# A minibinder at the strand edge of a bacterial acyl-CoA thioesterase

Target, a bacterial acyl-CoA thioesterase: MTPNGRRSPTGSGGPGEGHVGRVGHVGQPFRYYLRVRYIECDAQRVVFNSRYGEYVDVSINELLRAIGILKDFTDGELDFQLVKQTIEWKSPARFDQVLELSIAATRLGTTSFTIGTEFRIAGDEKVIATAETVYVLVDARTLTKLPLPAAFRLALQDGAAGRTTDHAACEPRPAADCDARA

Starting binder, 71 residues: MKKKRKFRITIELIKDGEVILSRIHELTFSDAYKEEQIEESINYYFKEGEEEPKAIAPDGVEVKAKLEELN

The binder's second strand pairs through its backbone with the target's strand from V83 to W89. The following binder loop covers target K90 to P92, and the binder's helix reaches target N49 and S50. Each round modifies the parent, the best design so far. All structures and binding effects are computed estimates that only experiment could confirm.

## The paired strand and its loop

Round 1 makes I24M, L27Y and Y33N. I24 lies against target K84, L27 against W89, and Y33 across N49 and W89 to P92. This form is predicted to perform far worse than the parent. M24 and Y27 keep those contacts, but N33 only grazes the target, the pose shifts, and binder S30 lets go of W89 and K90. Losing the broad tyrosine ring is the likeliest cause.

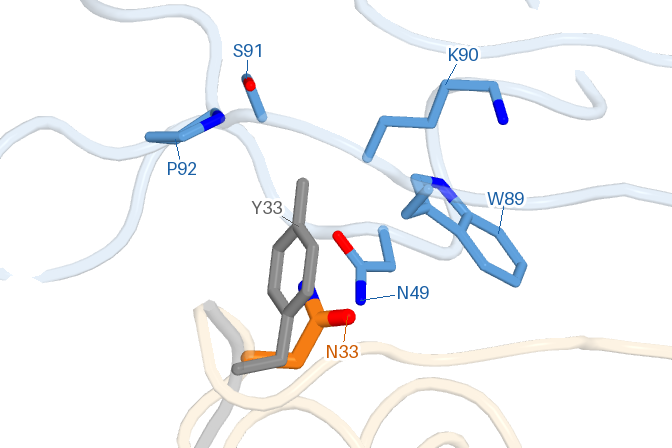
Y33N beside target N49 and W89 to P92, with the old side chain gray, the new orange and the target blue. Each close-up shows one of several predicted models, with close polar atoms joined by dashes; the text counts only contacts that most of the models share.

Round 2 brings I24Y, T28Y and Y44H, where the old residues touch target K84, E88 and S50 respectively. The swaps should leave an equally good binder. Those contacts persist and Y28 adds target T86. Strand pairing uses backbone atoms, which probably explains the tolerance at 24 and 28.

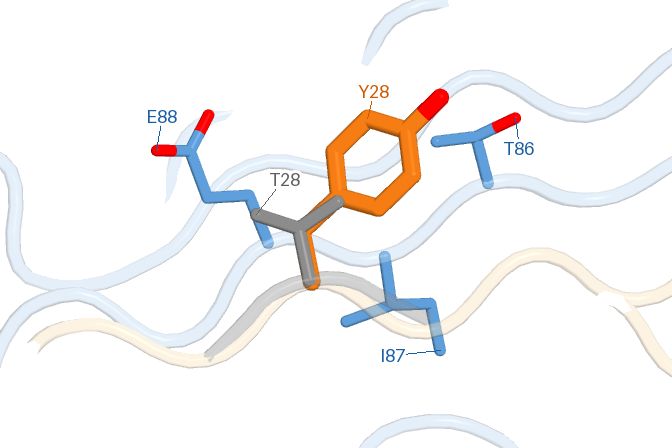
T28Y beside target T86, I87 and E88.

Round 3 combines R23F, L27E, T28Y and Y45V. R23 hydrogen-bonds to target Q81 and the L82 backbone, L27 touches W89, T28 touches E88, and Y45 brushes Q85. The variant performs far worse in the model. F23 lies along target L82 to Q85 without those hydrogen bonds, E27 puts a charge against W89, V45 has no steady contact, and the pose moves. Any of these could contribute.

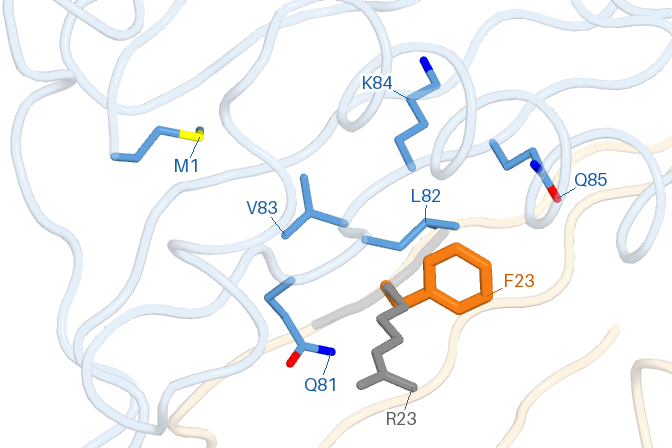
R23F beside target Q81 to Q85.

Round 4 makes T28I, S30A, S41A and E52K. T28 touches target E88, S30 bonds to the W89 and K90 backbone, S41 bonds to N49, and E52 has no steady partner. Together they are expected to raise affinity, and this becomes the parent. I28 adds target T86, while A30 and A41 each give up a hydrogen bond but rest on K90 and N49. Binder F29 now reaches N49, and E40 bonds to the N49 and S50 backbone. The helix may sit better, though no substitution can be singled out.

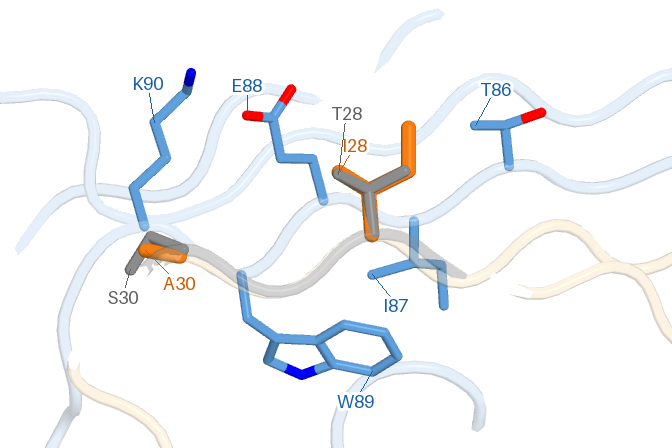
T28I and S30A beside target T86 to K90.

## The two ends of the strand

Round 5 tries L21I, at a leucine resting on target Q81. It is predicted to be neutral for binding. The similarly sized isoleucine makes the same contact, and the parent stays.

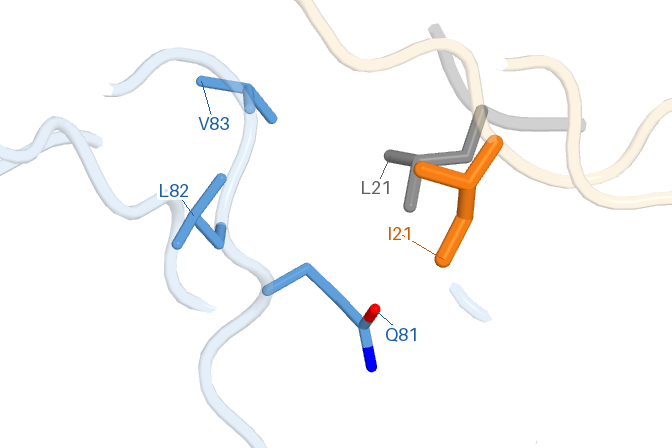
L21I beside target Q81, L82 and V83.

Round 6 makes S22T, I28Y, Y33L and Y45E. S22 and Y45 skim target V83 and Q85, I28 covers T86 and E88, and Y33 spans N49 and W89 to S91. This form is computed to perform far worse. Y28 preserves its contacts, but L33 hardly reaches N49, E45 has no steady partner, and binder F29 and A41 lose N49. Leucine apparently cannot replace the ring, though E45 may share the blame.

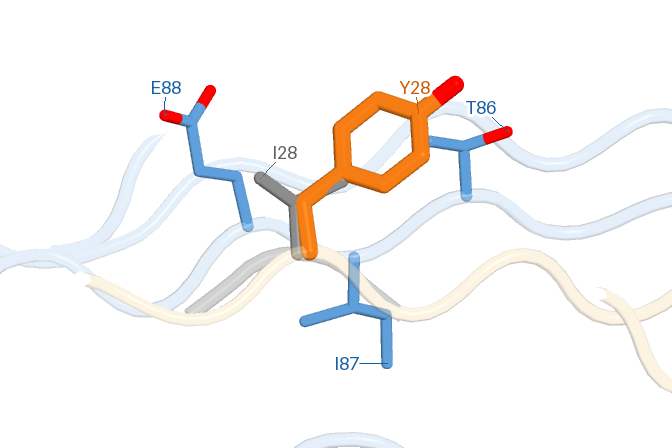
I28Y beside target T86, I87 and E88.

Round 7 tests A32I, at a loop alanine with no steady target contact. The swap should give an equally good binder. I32 reaches target S91, evidently adding too little to displace the parent.

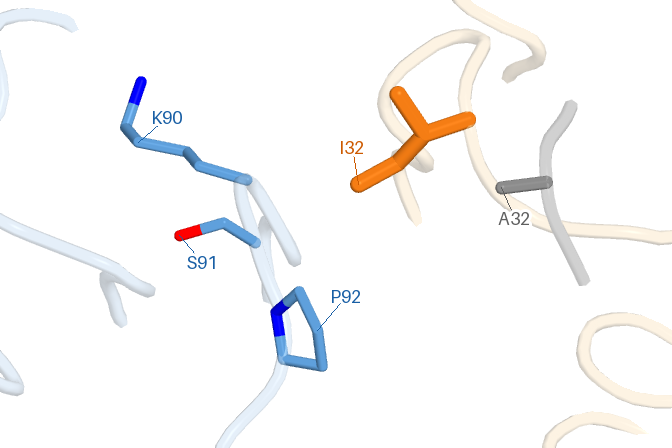
A32I beside target K90, S91 and P92.

Round 8 combines I24T, L27V and F29R. I24 touches target K84, L27 touches W89, and F29 touches both W89 and N49. The variant is predicted to perform far worse. No reliable pose emerges, so I can only guess that shrinking one hydrophobic neighbor of W89 and charging another undermines the site.

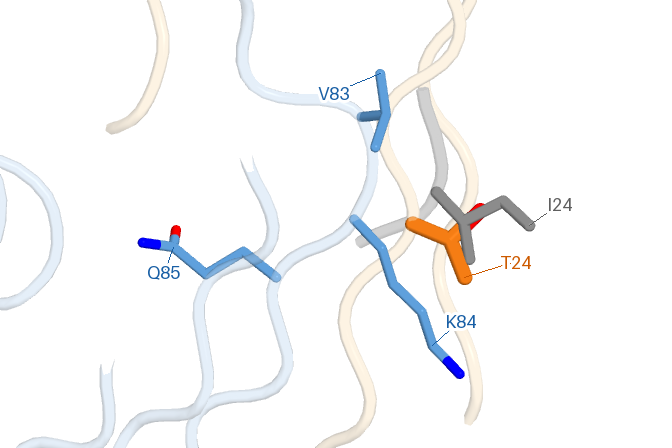
I24T, laid onto the earlier design's pose, beside target V83, K84 and Q85.

## The helix and the middle of the strand

Round 9 makes P53S, at a helix proline with no steady target contact. It is expected to raise affinity and is carried forward. S53 makes no steady contact either, but binder Y45 now rests on target S50 and bonds to the backbone of S50 and G53. Proline lacks the amide hydrogen a helix needs, so removing it plausibly lets the helix settle.

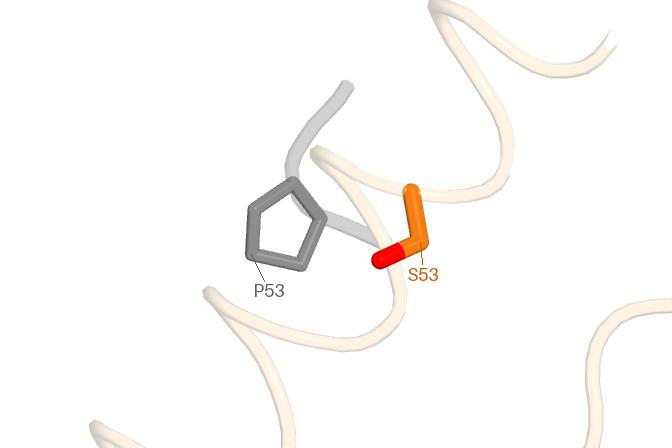
P53S, with the old binder laid onto the new pose and no target residue close enough to draw.

Round 10 brings E26K, I28A, F29Y and I56L. E26 hydrogen-bonds to target T86, I28 touches E88, F29 touches N49 and W89, and I56 touches Q81 and L143. The set is predicted to be strongly detrimental. A28 and Y29 keep their partners, but K26 drops the T86 bond and L56 leaves its patch. Both losses could matter, as could a positive charge near target K84.

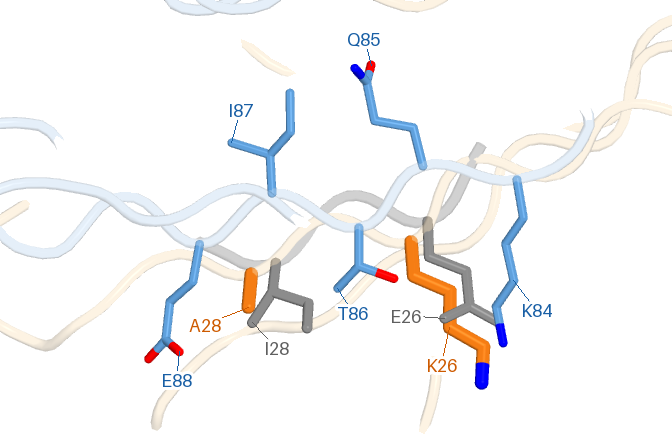
E26K and I28A beside target K84 to E88.

Round 11 makes E26R, Y33R, E40K and A41G. E26 bonds to target T86, Y33 covers N49, W89 and S91, E40 bonds to N49 and S50, and A41 touches N49. This form performs far worse in the model. R26 loses the T86 bond, R33 has only a bond to N49, K40 just grazes target F48, and G41 loses contact. The damage is probably cumulative.

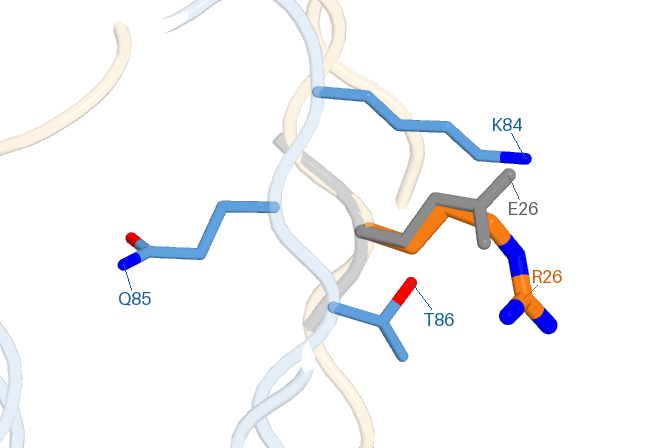
E26R beside target K84, Q85 and T86.

Round 12 combines A32I, Y45F and E48V. A32 and E48 lack steady contacts, while Y45 bonds to the target's S50 and G53 backbone and touches W89. The swaps are predicted to give a stronger binder, which becomes the parent. I32 meets target S91, V48 stays clear, and F45 lies against G53, I87 and W89. Since A32I alone changed little earlier, I suspect phenylalanine suits this nonpolar patch, although E48V may contribute.

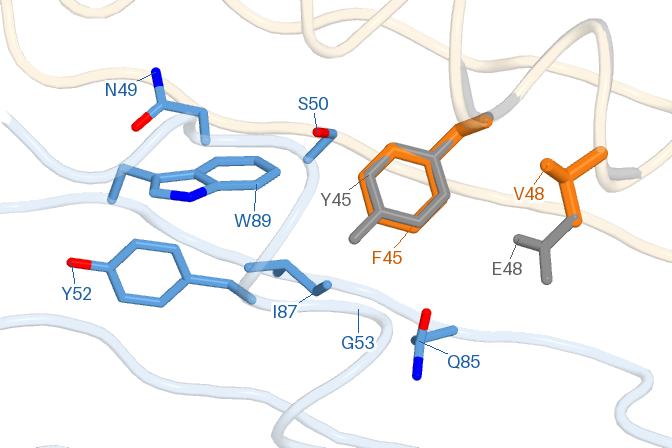
Y45F and E48V near target S50, G53, I87 and W89.

## Side chains facing K84, T86 and E88

Round 13 tries I28M, where isoleucine lies on target E88. The variant is computed to perform on par with the parent, which stays. M28 keeps that contact and the backbone pairing, again suggesting a tolerant position.

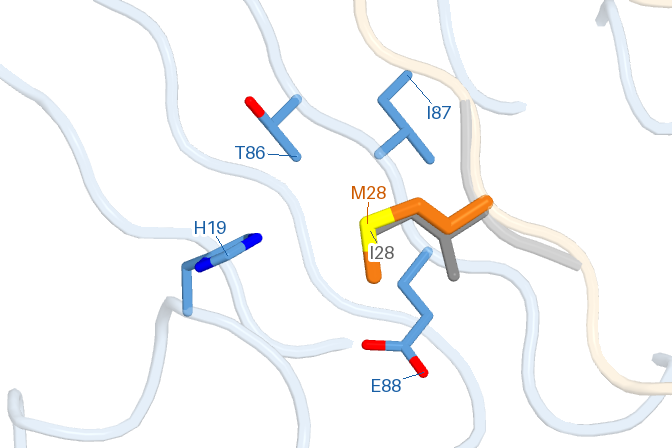
I28M beside target T86, I87 and E88.

Round 14 makes L27F, I28E, I32N and Y33M. L27 touches target W89, I28 touches E88, I32 touches S91, and Y33 covers N49, W89 and S91. They are expected to lower affinity sharply. F27 adds target I87, but N32 loses contact, M33 retains only N49, and E28 sits near the like-charged E88. Repulsion and the lost ring are both plausible causes.

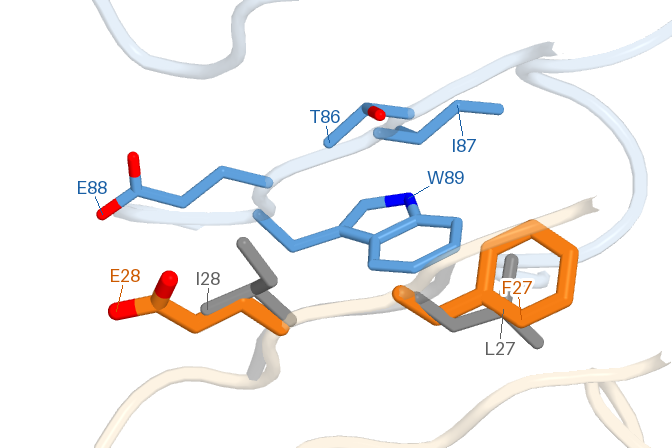
I28E and L27F beside target T86 to W89.

Round 15 brings E26R, A30S, E40D and A41I. E26 bonds to target T86, A30 touches K90, E40 bonds to N49 and S50, and A41 touches N49. The combination is predicted to be very detrimental. S30 gains a bond to K90 and I41 reaches W89, but R26 loses its T86 bond, D40 disengages, and binder F45 leaves target G53. The bulkier I41 may dislodge the helix, with R26 another suspect.

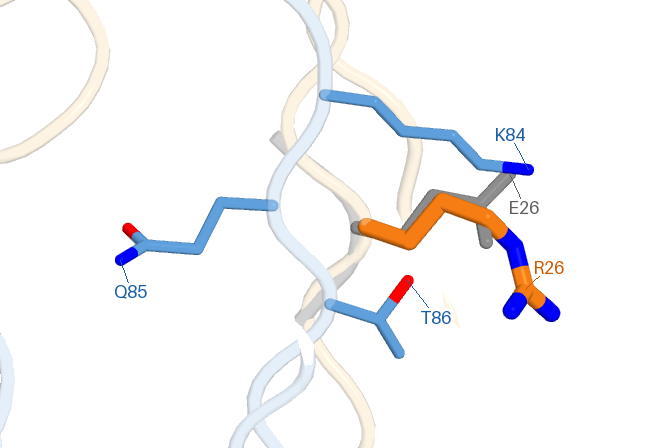
E26R beside target K84, Q85 and T86.

Round 16 tests I24M alone, at the isoleucine lying on target K84. This form is predicted to match the parent, which stays. M24 keeps that contact and the pairing, making it an unlikely culprit in round 1.

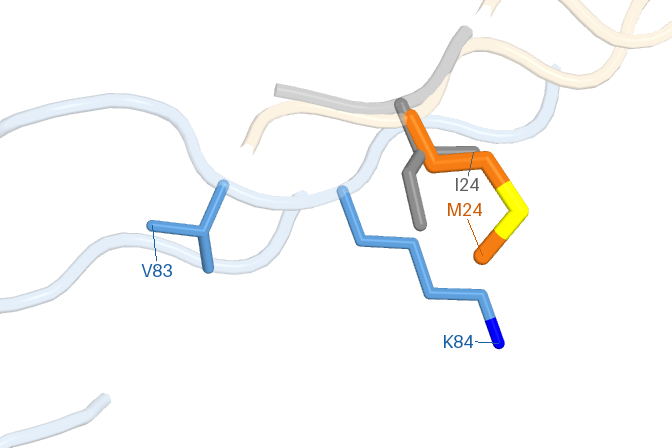
I24M beside target V83 and K84.

Round 17 combines I28L, A41R and I56Y. I28 touches target E88, A41 touches N49, and I56 touches Q81 and L143. The swaps should leave a much weaker binder. L28 keeps its contacts, and R41 gains a salt bridge to target D42 and a bond to N49. However, Y56 disengages and binder Y33 loses N49 and S91, perhaps crowded out by the arginine.

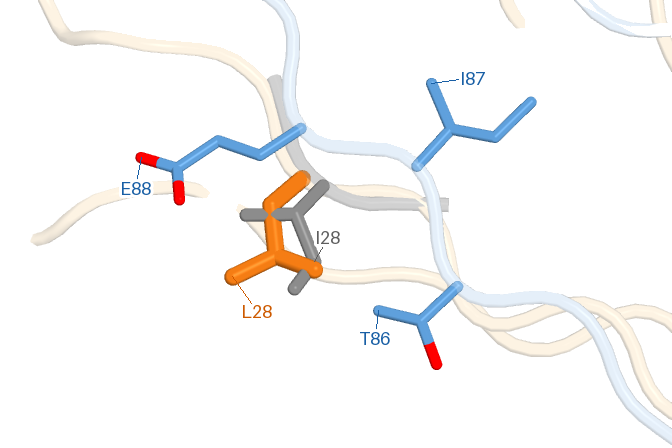
I28L beside target T86, I87 and E88.

Round 18 makes E26D, A30N and E40D. E26 bonds to target T86, A30 pairs with the W89 backbone, and E40 bonds to N49 and S50. The variant performs on par with the parent in the model. D26 loses the T86 bond, N30 bonds to K90 instead of W89, and D40 this time holds S50. Charge at 26 may therefore matter more than the T86 bond.

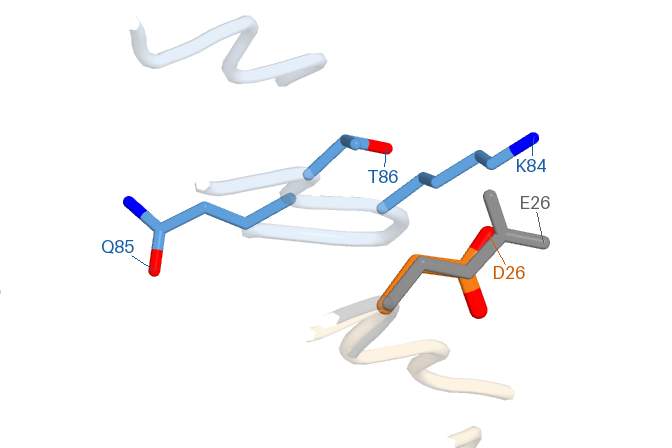
E26D beside target K84, Q85 and T86.

## The interface as a whole

The best design comes from round 12 and carries T28I, S30A, A32I, S41A, Y45F, E48V, E52K and P53S. It is predicted to bind far better than the start, with a confidently modelled interface.

Final binder: MKKKRKFRITIELIKDGEVILSRIHELIFADIYKEEQIEEAINYFFKVGEEKSKAIAPDGVEVKAKLEELN

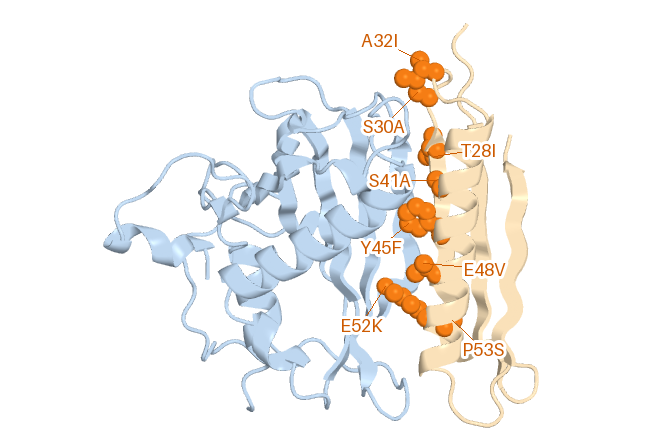
The final complex, target pale blue and binder pale orange, with side chains that differ from the start as orange spheres.

The predictions favor a binder strand paired with target V83 to W89 through positions 24, 26, 28 and 30. Side chains at 24 and 28 can vary, while 26 seems to prefer an acid. Around target W89 and N49, they favor hydrophobic L27 and F29, the ring of Y33, a small alanine at 41 and phenylalanine at 45. Polar anchors come from R23 at target Q81 and an acid at 40 against S50, while I56 covers Q81 and L143.

The predictions argue against proline at 53, the one residue whose removal helps by itself. With less certainty, since these substitutions always come in groups, they disfavor replacing Y33 or I56, a positive charge at 26 or 40, an acid at 28 facing target E88, charges at 27 or 29, and bulk at 41.